Substitutions in a minibinder against a DUF2703 domain-containing protein

A phenylalanine projecting from a strand marks the site addressed here on the DUF2703 domain-containing protein from a Chloroflexota bacterium. The binder is a 91-residue minibinder. All structures, and all verdicts on whether a change strengthens, weakens or maintains binding, are computed rather than measured.

Target sequence: MRIQLLWYPDCPSHPQAREMLARTLKELGMDATVEEICVQDWDQAREHLFPGSPTFRIDGVDIDEDGAAAMGVALTCRTYDRPGSGFGPLPAKGQLAEAIRRAANL

Starting design: SRKRRLFYEFLRKFNELSQEFSEKGGGDPEITKIAFKFIHFMYEFFDKNFDDFDKFYKKMDELFEEMKEFHPDFAELFAEAFEEFMELFQQ

Co-folded model of the target and the binder:
Amino acid sequence: MRIQLLWYPDCPSHPQAREMLARTLKELGMDATVEEICVQDWDQAREHLFPGSPTFRIDGVDIDEDGAAAMGVALTCRTYDRPGSGFGPLPAKGQLAEAIRRAANL
Amino acid sequence: SRKRRLFYEFLRKFNELSQEFSEKGGGDPEITKIAFKFIHFMYEFFDKNFDDFDKFYKKMDELFEEMKEFHPDFAELFAEAFEEFMELFQQ
């Protein structure tokens, strides 16, 4: 499986997103190709259909498709709607893990 | 929920305004830095059921003044959008 982590320079959540992804893959015993894509301007944001920083895609599919659609193309913070936890700049741990399991057909 | 939908609609409007006023074909670092401050502060407002609206508006006014320094026309349009959002949100 291929995982993309898209981010904007100086995003305060980017180091946490990288760490969350690494930990989740380790806990699931999964190997994945991880590509980090730095989105630097509105041209690149439009090219990638970037809904804000950080964005996780698994095999080209956003882990929160409804949230991505709600944001549209954005060069700012990503907003995740985390069940039971409120809005935030990172997904809930379970959101990322479930998206990875689903892509691995587990 | 209605409040969650209103918040996303506000963020989409903010993104549209930001794109419209960008001078570098895809971003203005000063607007983006202020945007991170606004959005992170808004998360605190939603998560904590913020009861002190005077303190909230004081913080928002400080951020608006910072925005006016770099992009006064953007700040005016953003302030109008934010006022409309707050009016709907408080209903």

Binder helix 1 initially runs from target Phe87 past target Met71 to target Trp42, while helix 2 lies against the target loop containing Thr76 to Thr79. Below, residues belong to the binder unless identified as the target's.

Round 1. Asn15Ala shortens a helix 1 residue touching target Ala74, and Gly25Ser changes a loop residue without a stable contact. The pair scores below the starting design and is dropped. No reliable complex is predicted, leaving the cause open.

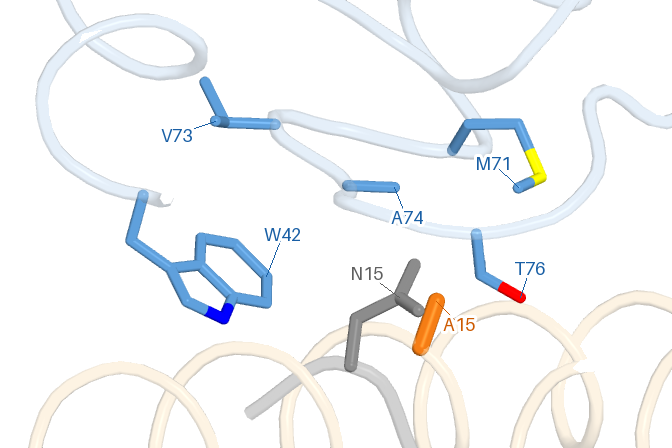
Asn15Ala overlaid on the earlier pose, with the old side chain gray, the new one orange, and target residues including Met71, Ala74 and Thr76 blue. Each close-up shows one of several predicted models, with close polar atoms joined by dashes; some don't hold up in repeat predictions, and the text doesn't count them.

Round 2. Tyr8Phe removes a helix 1 hydroxyl bonded to the backbone of target Thr79. Phe36Thr replaces a helix 2 ring touching target Tyr8, Cys11, Pro12, Thr76 and Cys77. Together they are expected to help, and both are kept. Phe8 still meets target Ala70, Met71, Thr79 and Phe87 and adds target Asp81, while Thr36 retains only target Pro12 and Cys77. The hydroxyl appears dispensable, though either substitution could supply the gain.

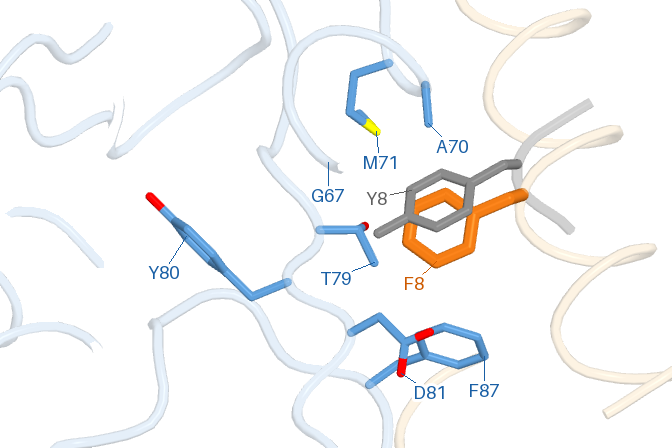
Tyr8Phe beside target Ala70, Met71, Thr79 and Phe87.

Round 3. Gly26Asp alters a loop residue grazing target Asp41 and Trp42, while Ile39Ala and His40Ser shrink helix 2 residues touching target Cys77 and Pro89, respectively. The variant scores below the best design so far and is discarded. Its placement is uncertain; reduced packing or a stiffer loop may contribute.

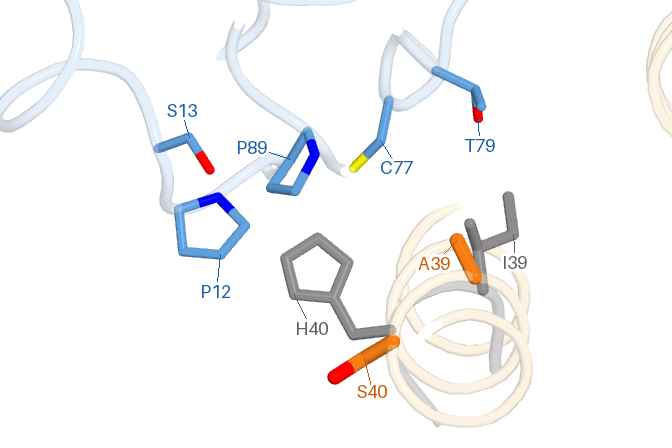
Ile39Ala and His40Ser near target Pro12, Cys77 and Pro89.

Round 4. Arg4Lys changes a helix 1 residue that touches target Phe87 and forms a salt bridge with target Asp81. Asn15Ala removes an amide now hydrogen-bonded to the target's Thr76 and Met71 backbone. The combination is expected to hurt greatly and is rejected. No dependable pose emerges, and the earlier contacts do not settle why.

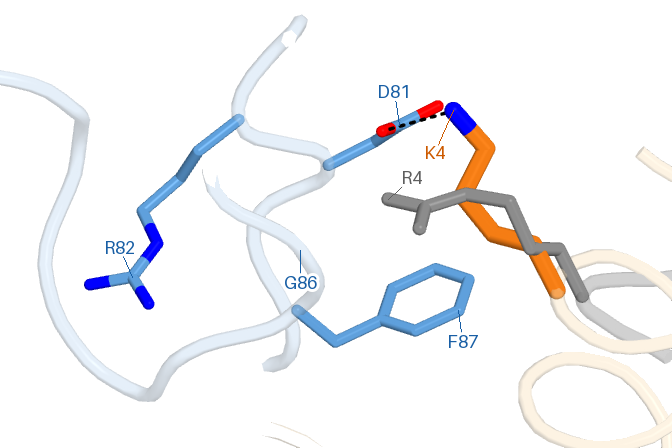
Arg4Lys beside target Asp81 and Phe87.

Round 5. Arg12Phe replaces a helix 1 hydrogen-bond donor to the target backbone at Ala69 and Ala70, and Asn15Leu replaces the amide bonded to target Met71 and Thr76. Scoring far below the best design so far, the pair is dropped. The binder cannot be placed reliably, perhaps because bulky nonpolar groups suit these backbone carbonyls poorly.

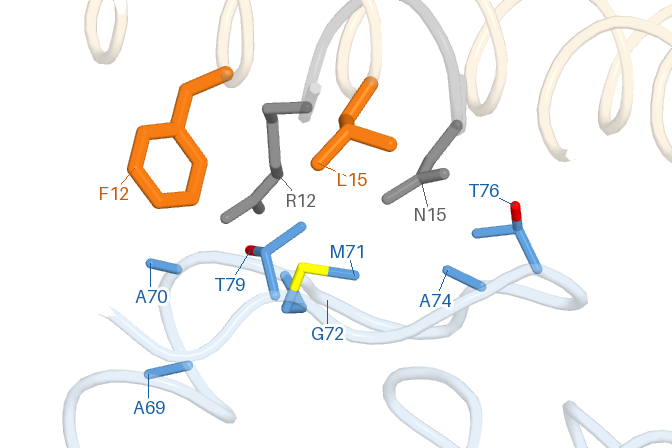
Arg12Phe and Asn15Leu near target Ala69, Ala70, Met71 and Ala74.

Round 6. Leu11Phe enlarges a helix 1 residue against target Met71 and Thr79, and His40Asn changes the contact with target Pro89. These are expected to hurt substantially, and neither is kept. The pose is unresolved, but a rigid ring at position 11 may crowd the target loop.

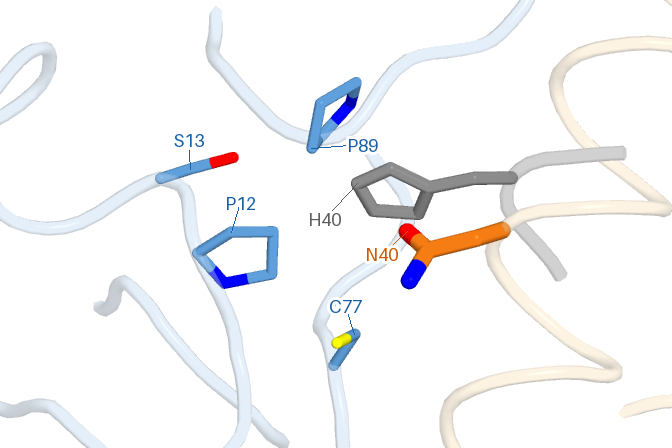
His40Asn near target Pro12, Cys77 and Pro89.

Round 7. Glu23Asp shortens the helix 1 salt-bridge partner of target Arg46, and Ile39Arg puts charge beside target Cys77. Tyr43Glu replaces a helix 2 residue that bonds to target Thr79 and covers target Phe87, Gly88 and Pro89. The set scores far below the best design so far and is discarded. No convincing complex forms, possibly because burying new charges is costly.

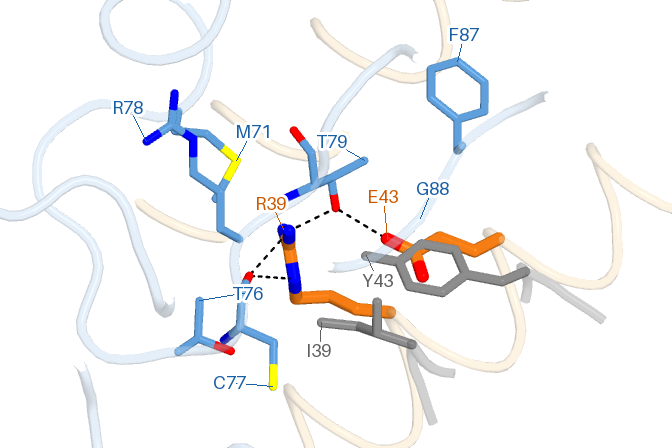
Ile39Arg and Tyr43Glu facing target Cys77, Thr79 and Phe87.

Round 8. Phe8Gln removes the ring lying on target Ala70, Met71 and Thr79, Leu11Phe enlarges its neighbor on target Met71, and Ser22Ala trims a helix 1 contact with target Trp42. The trio is expected to hurt severely and is rejected. Without a trustworthy pose, disrupted hydrophobic packing around target Met71 is only a plausible explanation.

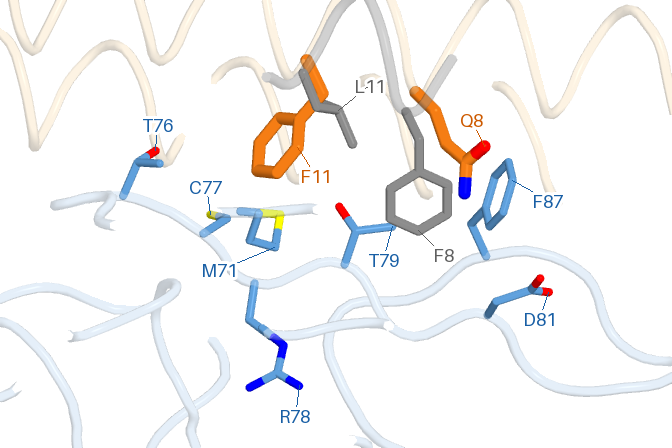
Phe8Gln and Leu11Phe near target Met71, Thr79 and Phe87.

Round 9. Asn15Arg lengthens the residue beside target Met71, Ala74 and Thr76, and Tyr43Glu again removes the ring over target Thr79 and Phe87. The result scores far below the best design so far and is dropped. Its geometry is uncertain; crowding at position 15 or buried charge at 43 could be responsible.

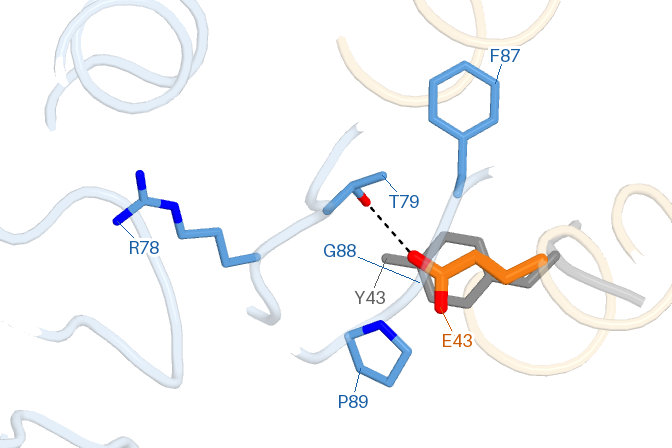
Tyr43Glu beside target Arg78, Thr79 and Phe87.

Round 10. Phe7Leu changes a helix 1 contact with target Phe87, and Asn15Ala removes the amide bonded to target Met71 and Thr76. Ala35Phe and Asp47Asn alter helix 2 residues lacking persistent contacts. The set is expected to help and is carried forward. Leu7 stays on target Phe87, Ala15 touches target Ala74, and Phe35 grazes target Thr76. Asn47 meets target Gly86 and bonds to the backbone of target Phe87, which may offset lost contacts such as His40 with target Pro89. No single substitution can be credited.

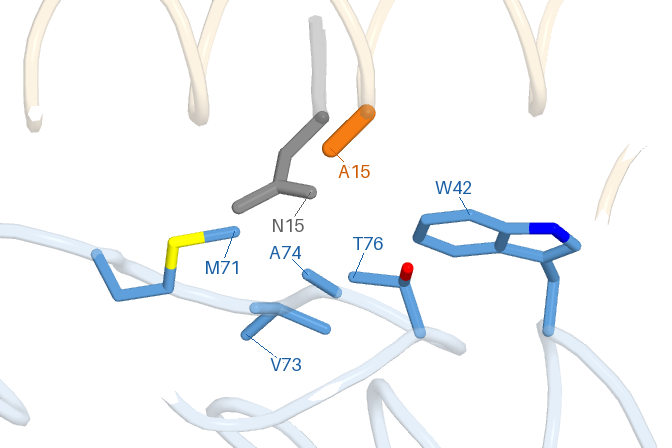
Asn15Ala near target Met71, Ala74 and Thr76.

Round 11. Phe8Trp enlarges the ring on target Ala70, Met71 and Thr79, while Gln19Asn shortens a helix 1 contact with target Trp42. The pair scores below the best design so far and is set aside. Asn19 keeps its partner and Trp8 reaches target Gly67 and Phe87, but both Trp8 and Arg12 lose target Met71, possibly explaining the decline.

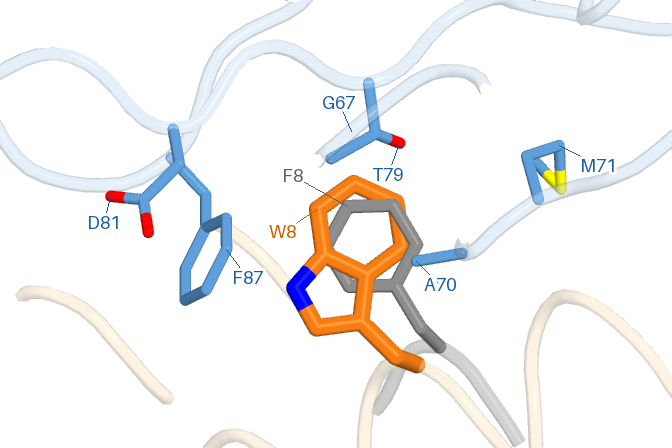
Phe8Trp among target Gly67, Ala70, Met71 and Phe87.

Round 12. Arg4Glu reverses the charge paired with target Asp81, and Tyr43Ser truncates a residue bonded to the target's Thr79 and Arg78 backbone. This is expected to hurt greatly and is not retained. No clear pose results; charge repulsion and serine's short reach are plausible causes.

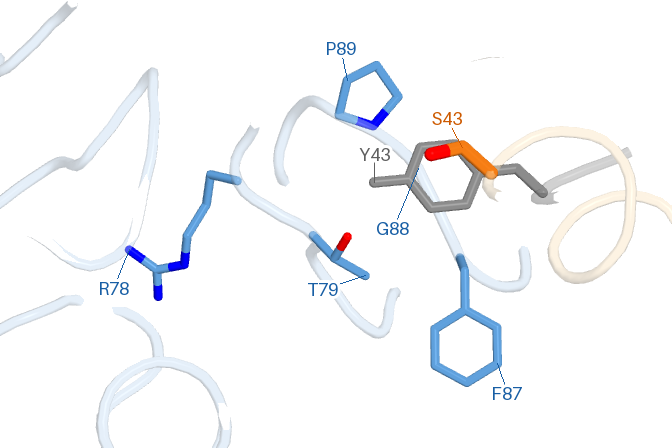
Tyr43Ser overlaid on the earlier pose, near target Arg78, Thr79 and Phe87.

Round 13. Arg4Lys changes the partner of target Asp81, Ile39Thr the contact with target Cys77, and Tyr43Gln the residue bonded to target Arg78 and Thr79. The variant scores above the best design so far and replaces it. Lys4 preserves the salt bridge, Gln43 preserves the hydrogen bonds, and Thr39 adds a bond to target Thr76. Ser18 and Ser22 also gain contact with target Trp42. Neutral polar groups seem to suit the target loop, although the effects are not separated.

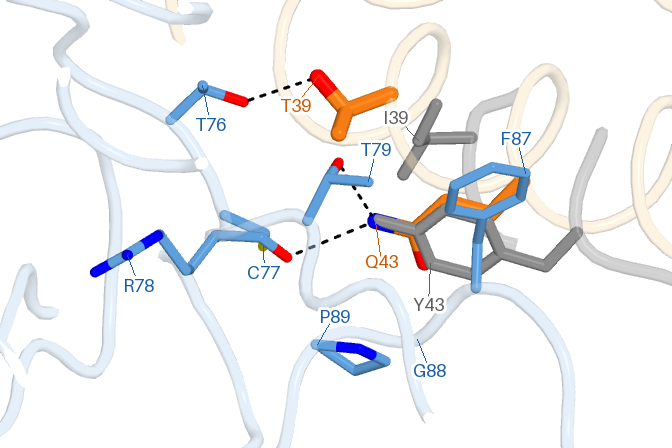
Ile39Thr and Tyr43Gln along target Thr76, Cys77, Arg78 and Thr79.

Round 14. Lys4Tyr removes the charge paired with target Asp81, Leu11Gln makes a contact with target Met71 polar, and Pro29Lys changes a helix 2 residue brushing target Asp10. The variant scores about level with the best design so far, which stands. Tyr4 still touches target Asp81 and Phe87, and Lys29 has no lasting contact. Gln11 adds a hydrogen bond to target Thr79, perhaps compensating for the lost salt bridge.

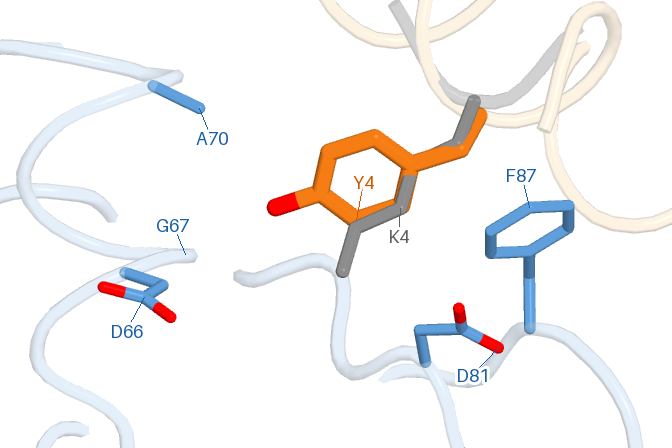
Lys4Tyr beside target Asp81 and Phe87.

Round 15. Lys4Tyr, Leu7Phe and Asn47His put rings at positions touching target Phe87, while Thr32Asn changes a helix 2 contact with target Tyr8 and Leu75. Collectively they are expected to hurt badly and are dropped. The complex is poorly defined, but the rings may compete for space around target Phe87.

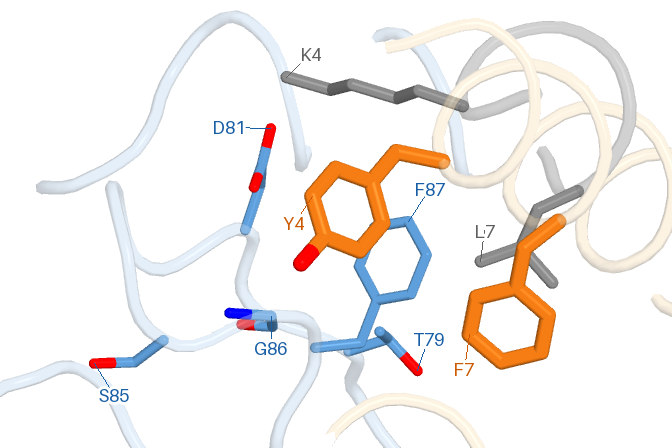
Lys4Tyr and Leu7Phe near target Asp81, Gly86 and Phe87.

Round 16. Phe35Leu replaces a ring now resting on target Trp42, Ala74, Leu75 and Thr76. Gln43Glu adds charge to the residue bonded to target Arg78 and Thr79. The pair scores far below the best design so far and is rejected. Leu35 reaches only target Thr76, and Thr39 loses its hydrogen bond. Glu43 still bonds to target Thr79 but releases the target Arg78 backbone. Reduced packing and loss of the amide donor may both matter.

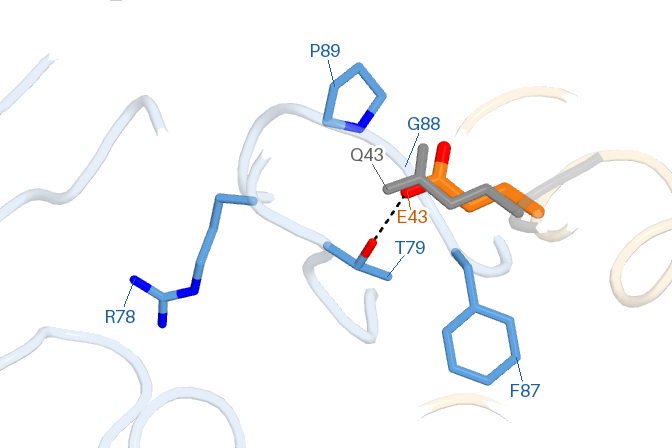
Gln43Glu beside target Arg78, Thr79 and Gly88.

Round 17. Arg12Trp replaces a donor to the target Ala69 backbone, Ala15Ile adds bulk against target Ala74, and Gln19Gly deletes a side chain touching target Trp42 and Arg46. Expected to hurt severely, the set is discarded. No reliable arrangement is found; crowding, or a helix destabilized by glycine, could contribute.

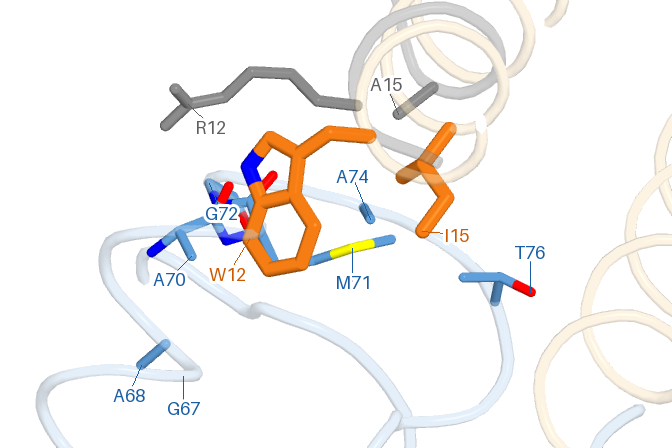
Arg12Trp and Ala15Ile overlaid on the earlier pose, near target Ala70, Met71 and Ala74.

Round 18. Ser18Ala removes a helix 1 hydroxyl beside target Trp42, and Thr32Asp changes the contact with target Tyr8 and Leu75. This pair scores above the best design so far and is kept. Ala18 stays against target Trp42, while Asp32 retains target Leu75 and trades target Tyr8 for a hydrogen bond to target Trp42. Pairing a nonpolar contact with an acceptor for the indole NH plausibly suits this tryptophan.

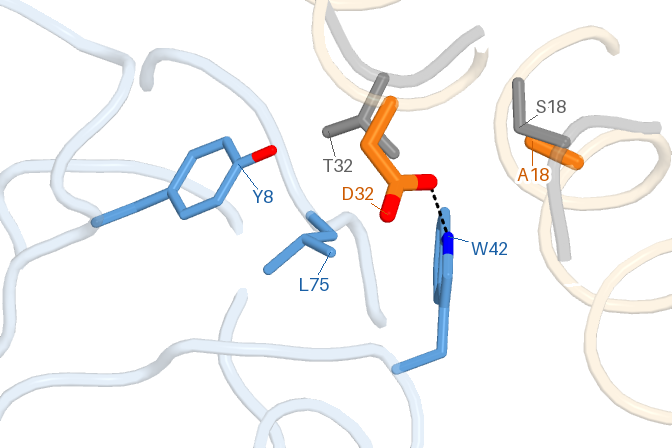
Ser18Ala and Thr32Asp near target Tyr8, Trp42 and Leu75.

Round 19. Phe8Tyr restores a hydroxyl near target Met71 and Thr79, and Gln19Tyr enlarges the contact with target Trp42 and Arg46. Thr39Leu and Asn47Met remove groups bonded to the target's Thr76 and Phe87 backbone, respectively. The set is expected to hurt greatly and is dropped. Its pose is uncertain, though lost hydrogen bonds and added bulk are likely contributors.

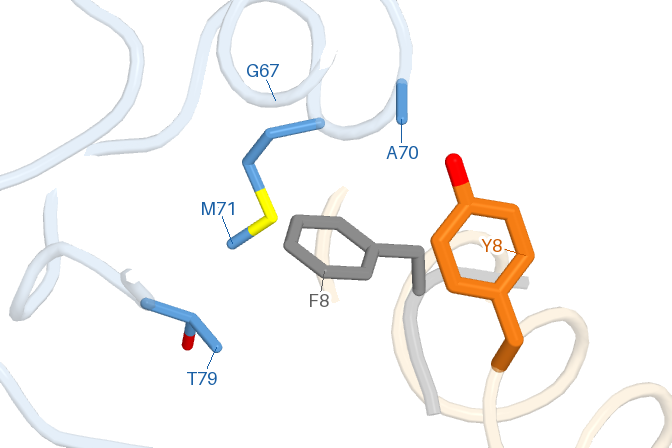
Phe8Tyr overlaid on the earlier pose, near target Gly67, Ala70, Met71 and Thr79.

The overall best design comes from round 18 and scores far above the start, with a confidently predicted interface. It carries Arg4Lys, Phe7Leu, Tyr8Phe, Asn15Ala, Ser18Ala, Thr32Asp, Ala35Phe, Phe36Thr, Ile39Thr, Tyr43Gln and Asp47Asn.

Final design: SRKKRLLFEFLRKFAELAQEFSEKGGGDPEIDKIFTKFTHFMQEFFNKNFDDFDKFYKKMDELFEEMKEFHPDFAELFAEAFEEFMELFQQ

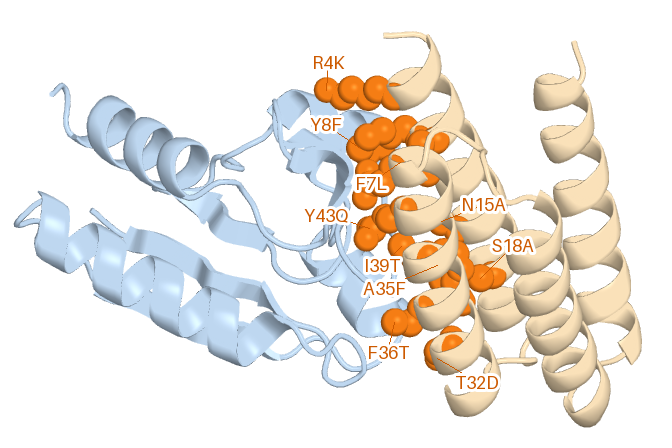
The final complex, with the target pale blue, the binder pale orange, and side chains that differ from the start as orange spheres.

On helix 1, the predictions favor phenylalanine at position 8 and a medium-sized side chain at 11 against target Met71, arginine at 12 for the neighboring target backbone, and a small residue at 15 against target Ala74. A positive residue at 4 pairs with target Asp81 and joins Leu7 and Phe46 around target Phe87. On helix 2, they favor neutral hydrogen-bonding groups: Thr39 for target Thr76, Gln43 for target Arg78 and Thr79, and Asn47 for the target Phe87 backbone. Target Trp42 is served by alanine at 18, an acceptor at 32 and an aromatic ring at 35.

The predictions disfavor combinations containing glutamate at 4 or 43, aromatic rings at 11 or 12, bulky residues at 15, or several added rings around target Phe87. These preferences come from grouped substitutions and depend on context: Arg4Lys with Asn15Ala is expected to hurt greatly in an early design, yet both belong to the best one.